# Designing a minibinder for a DUF6705 protein

The target is a DUF6705 domain-containing protein from Flavobacteriales.

Target sequence: MLITIVSLSCKGQTNIIDIADRCNHLPLERNNGSTYMKDISNVYAPYVGTWKWSSGNKEMTLVLIKQTKFHYTQHTHNYYEDRLVGYYIYKENGVVLADTSGDNLQDDVGIAVSFDISCDSTVDTGFFVDRKKEKVISVVLEILSPTQMKFKGKIDQHSSYVSPTKPRTLYTGSTFPLDMVFTKQ

Starting binder: MDMLVEIFMAVISETEDPEIKKELLDILEKYEKNPSESTRKEILKAILKVKGLKSEREIYKTFDDFKRKKFIYKYRELKTIRQFIDFERRELK

Predicted complex (target, then binder):
């Protein structure tokens, strides 16, 4: 009986946009519950994987994962997108100083690592969170070769967390280095 | 919430000059107390002036989803426009 199946059509997506082209589509037109910003051009592929950096007694592992068709619904947003998310583990002298591997990567804003592709094809952060220092770090990634990726972070006066019950934290540093070249594992 | 107002809150959060920030918070408070086309137009004019932009369309091009996600994450513990205003005024002192 094919008649019953036809009546169950999905109404979730009526507009698919290549995420690399999102700047040619106004945010007001995309935030409608039926737009899917899809990585059609596969621009995230070079970044996906396990990346490791070390220097002296310091070591950082960064795991990047392409998440497909995430429904983003915070504040004035209502759309689906492919996104580059993940987690990191930072160590000094073998001691774990920060570890975000327990994050629920299906969360909207409760994750520490999320990257987007910008209009100039730069892959930079929505979130790269230093939880110990309570900062949201601006990070730019650059693929240098199939096995090397440059990580450049910035901290400024607007990086600190906001809390209704305590003063803004003005830490001047970060838990991990802001300039790293990662090797793909 | 209105996307223009969300963008205005993000603009306020990044405004360094305390006198300008105070003026912007006063404009936001007028909207918070009386959401209307008139108070929305004041917000629009304030954003255009502070950011050196010419139109509302330019605002939406400049403040894409990427910039708004960062603001939302940092301010996730503030649930209302009133809480945002009270926080930012406290931090100006």
């Amino acid at each position: 009986m094919l008649i019953t199946i036809v009546s169950l059509s999905c109404k979730g997506q009526t507009n698919i946009i290549d995420i690399a082209d999102r700047c040619n589509h106004l945010p007001l037109e995309r935030n409608n519950g039926s737009t899917y910003m899809k990585d059609i051009s596969n621009v995230y592929a070079p970044y996906v994987g396990t990346w490791k950096w070390s220097s002296g007694n310091k070591e950082m592992t960064l795991v990047l994962i392409k998440q497909t068709k995430f429904h983003y619904t915070q504040h004035t947003h209502n759309y689906y997108e492919d996104r580059l998310v993940g987690y990191y583990i930072y160590k000094e002298n073998g001691v774990v100083l920060a570890d975000t591997s327990g994050d629920n990567l299906q969360d909207d804003v409760g994750i520490a690592v999320s990257f987007d592709i910008s209009c100039d094809s730069t892959v930079d952060t929505g979130f790269f969170v230093d939880r110990k220092k309570e900062k949201v770090i601006s990070v730019v990634l650059e693929i240098l070769s199939p096995t090397q990726m440059k990580f450049k972070g910035k901290i400024d006066q607007h990086s600190s967390y906001v809390s209704p019950t305590k003063p803004r934290t003005l830490y001047t540093g970060s838990t991990f280095p802001l300039d790293m070249v990662f090797t793909k594992q | 919430m209105d996307m223009l107002v969300e963008i205005f809150m993000a603009v306020i959060s990044e405004t360094e000059d305390p006198e300008i920030k105070k003026e912007l918070l006063d404009i936001l408070e007028k909207y918070e107390k009386n959401p209307s086309e008139s108070t929305r137009k004041e917000i629009l004019k304030a954003i255009l002036k502070v950011k050196g932009l010419k139109s509302e369309r330019e605002i939406y091009k400049t403040f894409d989803d990427f910039k708004r996600k960062k603001f939302i994450y940092k301010y996730r513990e503030l649930k209302t426009i009133r809480q945002f205003i009270d926080f930012e005024r406290r931090e100006l002192k």

All structures and effects on binding described here come from a structure prediction model, not from experiments.

## 1. What does F66->K do in the binder's helix 5?

Predicted binding hardly changes, so the starting design remains the incumbent, the best so far. The phenylalanine lies against target D124, T125 and G126. Lysine still touches T125, while forming a salt bridge with D124 and a hydrogen bond to target S118. These polar contacts may make up for the lost ring.

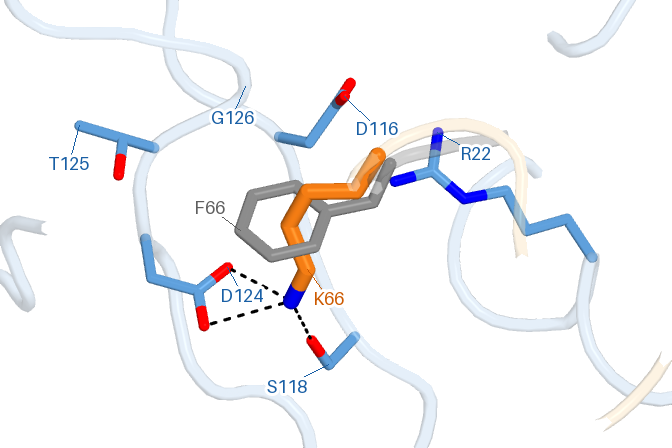
F66->K, with the old side chain in gray, the new one in orange and target residues, including S118, D124 and T125, in blue. Each close-up shows one of several predicted models, with close polar atoms joined by dashes; the description keeps to bonds found in a majority of the models.

## 2. How does F87->I fare in helix 6?

The mutation is predicted to be harmless, but brings no gain and is not kept. The binder's ring meets target V162, S163 and R168, whereas isoleucine meets V162 and P164. A smaller hydrophobic side chain seems adequate beside this target loop.

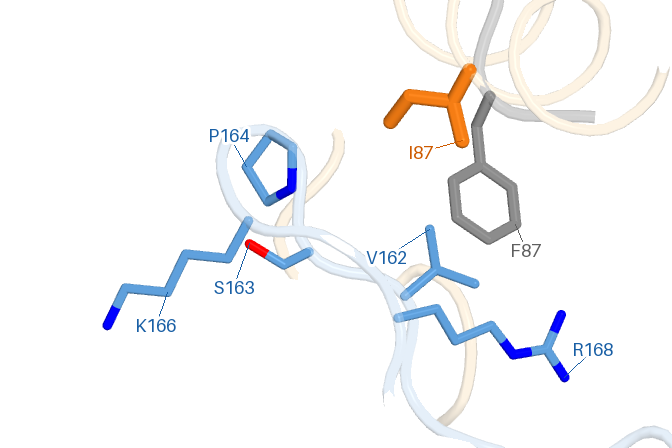
F87->I beside target V162, S163, P164 and R168.

## 3. What happens with D64->I and E91->R together?

The pair is predicted to weaken binding and is dropped. Binder D64, in a loop, has no consistent target contact, and isoleucine only grazes target C119. In helix 6, E91 brushes target P167 and R168, and its replacement puts a positive charge near R168. Repulsion is a plausible cause, though neither mutation is tested alone.

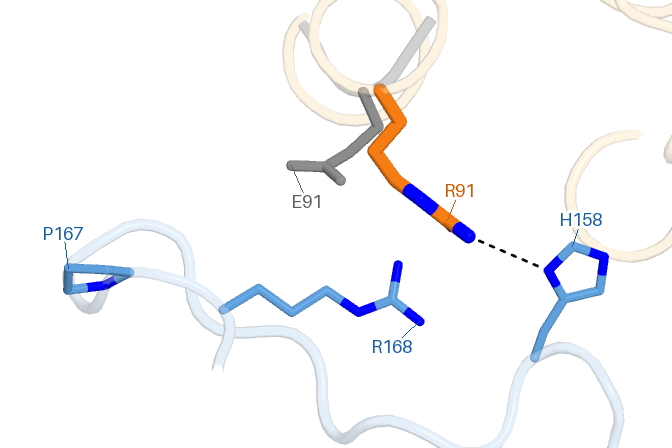
E91->R near target P167 and R168.

## 4. What is the effect of Y60->F in helix 4?

Binding is predicted to stay about the same, and the incumbent stands. Both rings rest against target L28, which suggests that this hydrophobic contact has little use for the tyrosine hydroxyl.

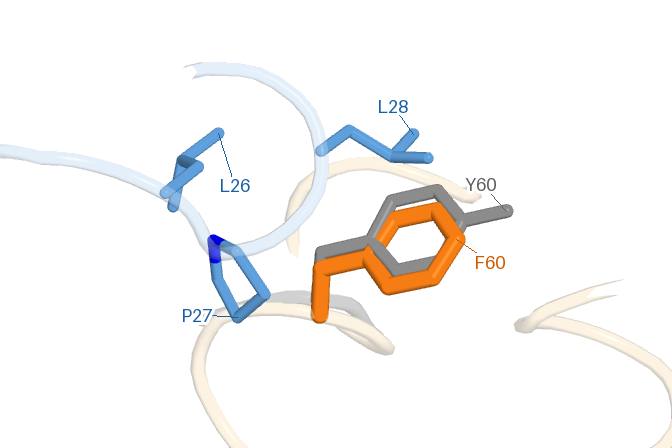
Y60->F beside target L26, P27 and L28.

## 5. How does a design with F66->Y and F87->Q compare?

It comes out level with the incumbent in predicted binding and is set aside. Binder Y66 stays against target T125 and G126, adding hydrogen bonds to the T125 backbone and to S138. Binder Q87 keeps target V162 but exchanges the ring's contacts with S163 and R168 for a hydrogen bond to the S163 backbone. The new bonds may only repay the cost of lost packing and of pulling polar groups out of water.

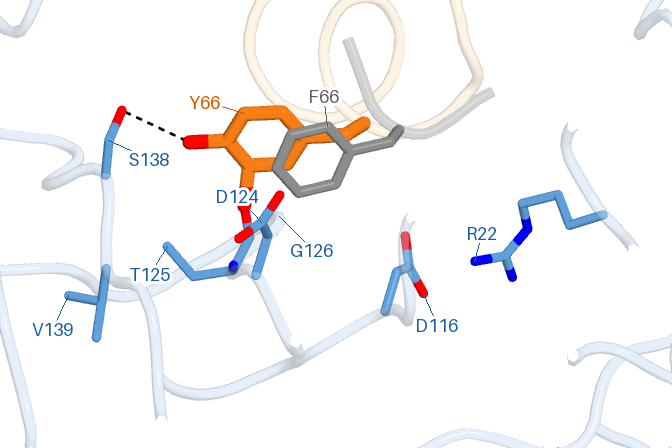
F66->Y among target T125, G126 and S138.

## 6. What follows from L78->D in the loop after helix 5?

This mutation is predicted to be harmful, so leucine stays. Binder L78 nestles against target V162 and P164, while aspartate leaves both and only skims target H75. The hydrogen bond from binder Y75 to target R168 also disappears. A charged group is probably a poor partner for the nonpolar valine and proline.

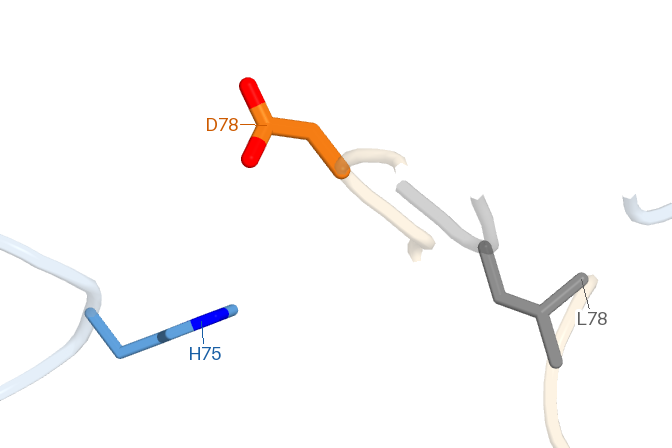
L78->D and target H75, with the old binder overlaid on the new pose.

## 7. What does reversing a charge with R68->E do?

The reversal is predicted to be harmless, and the incumbent is unchanged. In helix 5, binder R68 hydrogen-bonds to target T76 and leans on H77. Glutamate keeps the H77 contact and moves the hydrogen bond to that histidine, so a positive charge appears unnecessary here.

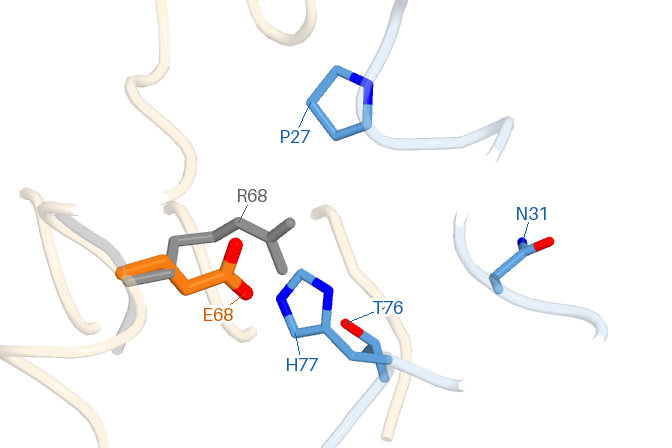
R68->E next to target T76 and H77.

## 8. And R68->L at the same position?

Again predicted binding holds steady, and arginine is retained. Leucine cannot make the hydrogen bond to target T76, but still touches H77. All three side chains share that contact, so either it is what counts or this position contributes little.

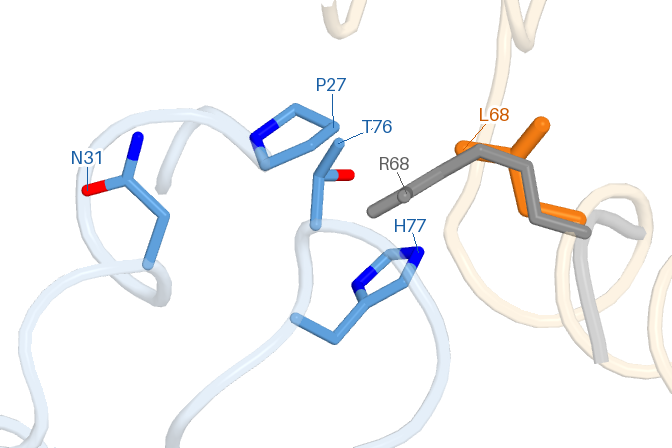
R68->L next to target T76 and H77.

## 9. How does the binder take L78->K?

Lysine is predicted to weaken binding and is discarded. The model cannot place this design on the target with confidence, so there are no reliable new contacts to interpret. Since both charges fare worse than leucine, the likely problem is losing a hydrophobic partner for target V162 and P164.

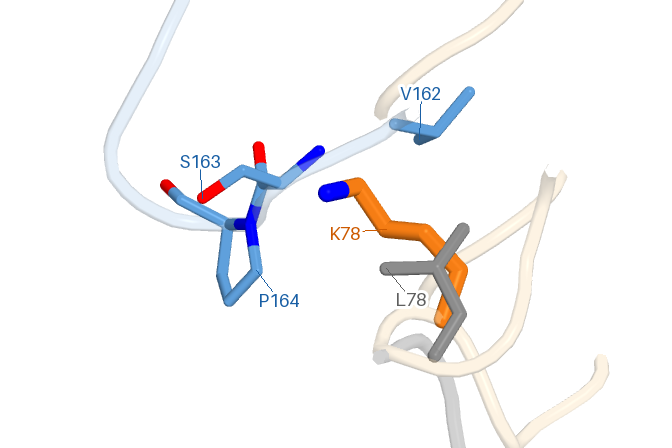
L78->K with target V162, S163 and P164.

## 10. What comes of pairing K74->I with E77->D?

Together they are predicted to strengthen binding, and this design becomes the incumbent. In helix 5, binder K74 touches target V136 and hydrogen-bonds to the H158 backbone. Isoleucine instead lies along target S159, Y161 and V162, preserving a backbone-to-backbone hydrogen bond with V162. In the binder's adjoining loop, E77 touches target P164, whereas the shorter D77 contacts Y161 and hydrogen-bonds to it.

Binder K70 also gains a salt bridge with target D156. A closer fit to the target loop may explain the gain, but neither mutation can be credited alone.

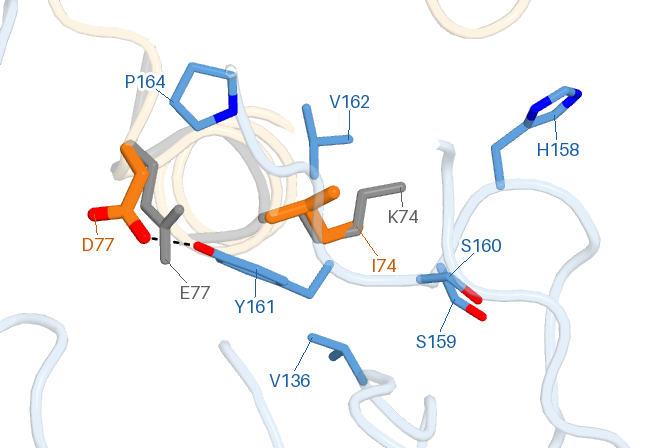
K74->I and E77->D along target S159, Y161, V162 and P164.

## 11. Where do I74->T and Y75->F lead?

The combination is predicted to be harmful and is not carried forward. Threonine keeps the backbone bond to target V162 but loses isoleucine's packing against S159, Y161 and V162. Next door in helix 5, phenylalanine still touches V162 but lacks tyrosine's hydrogen bond to target R168. Either loss could matter.

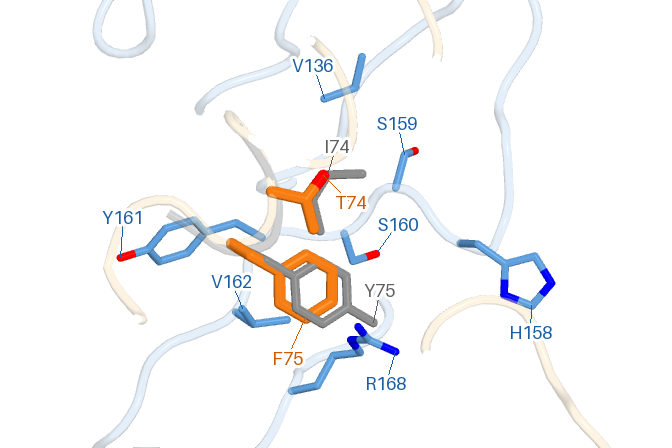
I74->T and Y75->F near target S159, Y161, V162 and R168.

## 12. What does L78->F do in the binder's loop?

It is predicted to be helpful, and joins I74 and D77 in a new incumbent. Phenylalanine keeps leucine's contacts with target V162 and P164 and adds S163. A broader nonpolar surface probably covers this patch better, consistent with the setbacks from aspartate and lysine. The gain comes even though binder Y75 loses its hydrogen bond to target R168, suggesting that bond is dispensable.

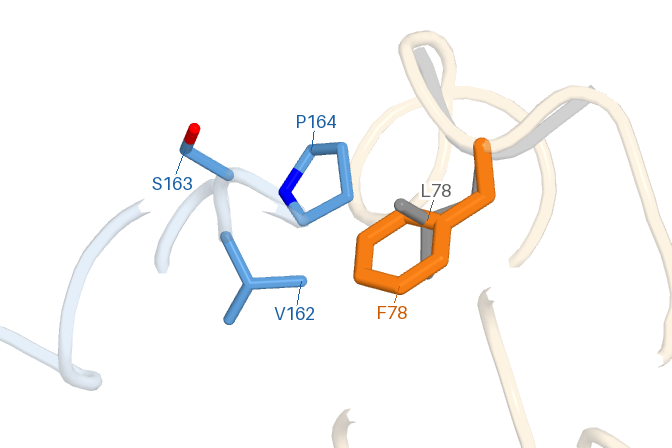
L78->F against target V162, S163 and P164.

## 13. How does I74->S fare on its own?

Serine is predicted to weaken binding, so isoleucine remains. The backbone bond to target V162 survives, and serine adds hydrogen bonds to the backbones of S159 and S160. However, isoleucine's packing from S159 through V162 is gone. As the threonine design also suggests, nonpolar bulk seems more valuable here than a small polar group.

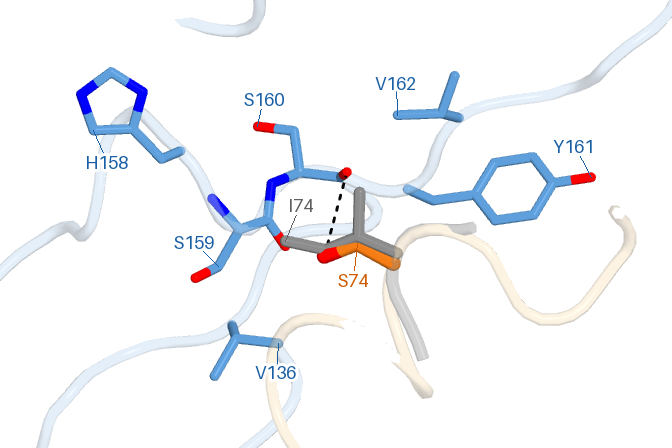
I74->S beside target S159, S160, Y161 and V162.

## 14. What results from E16->D with Y73->W?

This design is predicted to strengthen binding and takes over as the incumbent. In a binder loop, D16 retains glutamate's hydrogen bonds to target Q157 and H158, though not its packing against H158. In helix 5, Y73 touches target F127, V129 and V136. Tryptophan holds these and extends to V109, E134, K135 and Y161.

The larger ring plausibly fills this mostly hydrophobic surface better, although no design separates its effect from that of D16.

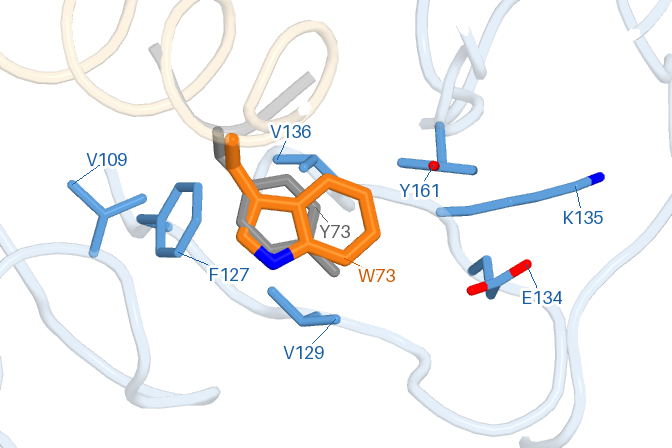
Y73->W among target V109, F127, V129, V136 and Y161.

## 15. What about F87->Y in helix 6?

The added hydroxyl is predicted to leave binding much as it is, and the incumbent keeps F87. Both rings touch target V162 and P164. Tyrosine trades packing against target R168 for hydrogen bonds to the backbones of K166 and R168, apparently an even exchange.

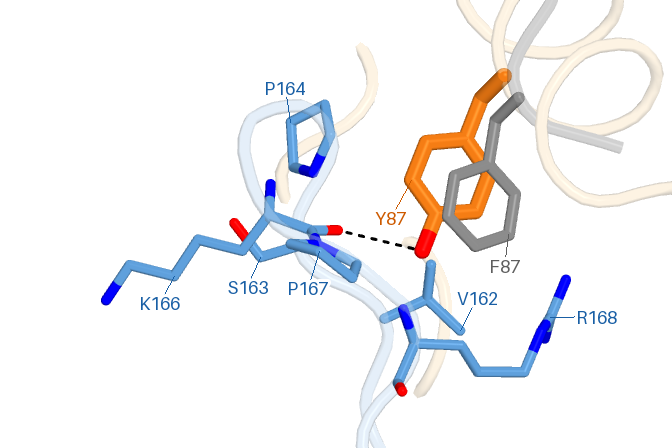
F87->Y beside target V162, P164, K166 and R168.

## What this target wants from a binder

The best design overall is design 14, which carries E16->D, Y73->W, K74->I, E77->D and L78->F. Its predicted binding is far better than that of the starting design, and its interface is modelled with confidence.

Final binder: MDMLVEIFMAVISETDDPEIKKELLDILEKYEKNPSESTRKEILKAILKVKGLKSEREIYKTFDDFKRKKFIWIYRDFKTIRQFIDFERRELK

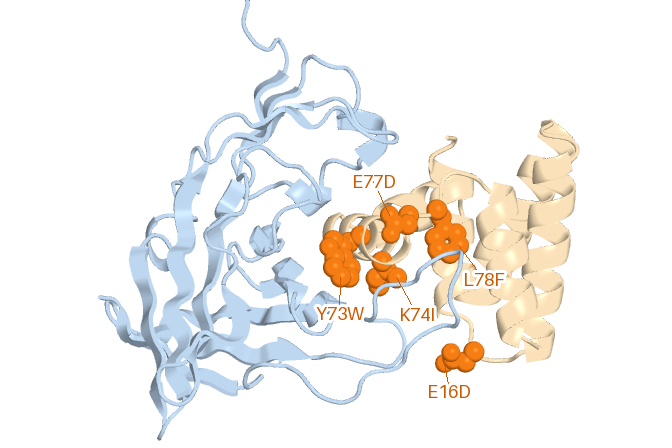
The final complex, with the target in pale blue, the binder in pale orange and side chains that differ from the start as orange spheres.

The predictions favor an interface centered on the binder's helix 5 and the loop after it. They prefer a hydrophobic side chain such as isoleucine at 74, along target S159 to V162, and phenylalanine at 78, over target V162 to P164. They also favor tryptophan at 73, against target F127, V129 and V136, and aspartate at 77, hydrogen-bonded to target Y161, though each arrives with a partner mutation.

Around this center, binder K69, K70 and E88 form modelled salt bridges with target D116, D156 and R168 respectively, but no design tests their importance. Binder positions 60, 66, 68 and 87 tolerate the replacements tried, and extra hydrogen bonds at 66 and 87 bring no predicted gain.

The predictions argue against either charge at binder position 78, a small polar residue at 74 and, less certainly, a positive charge at 91 beside target R168.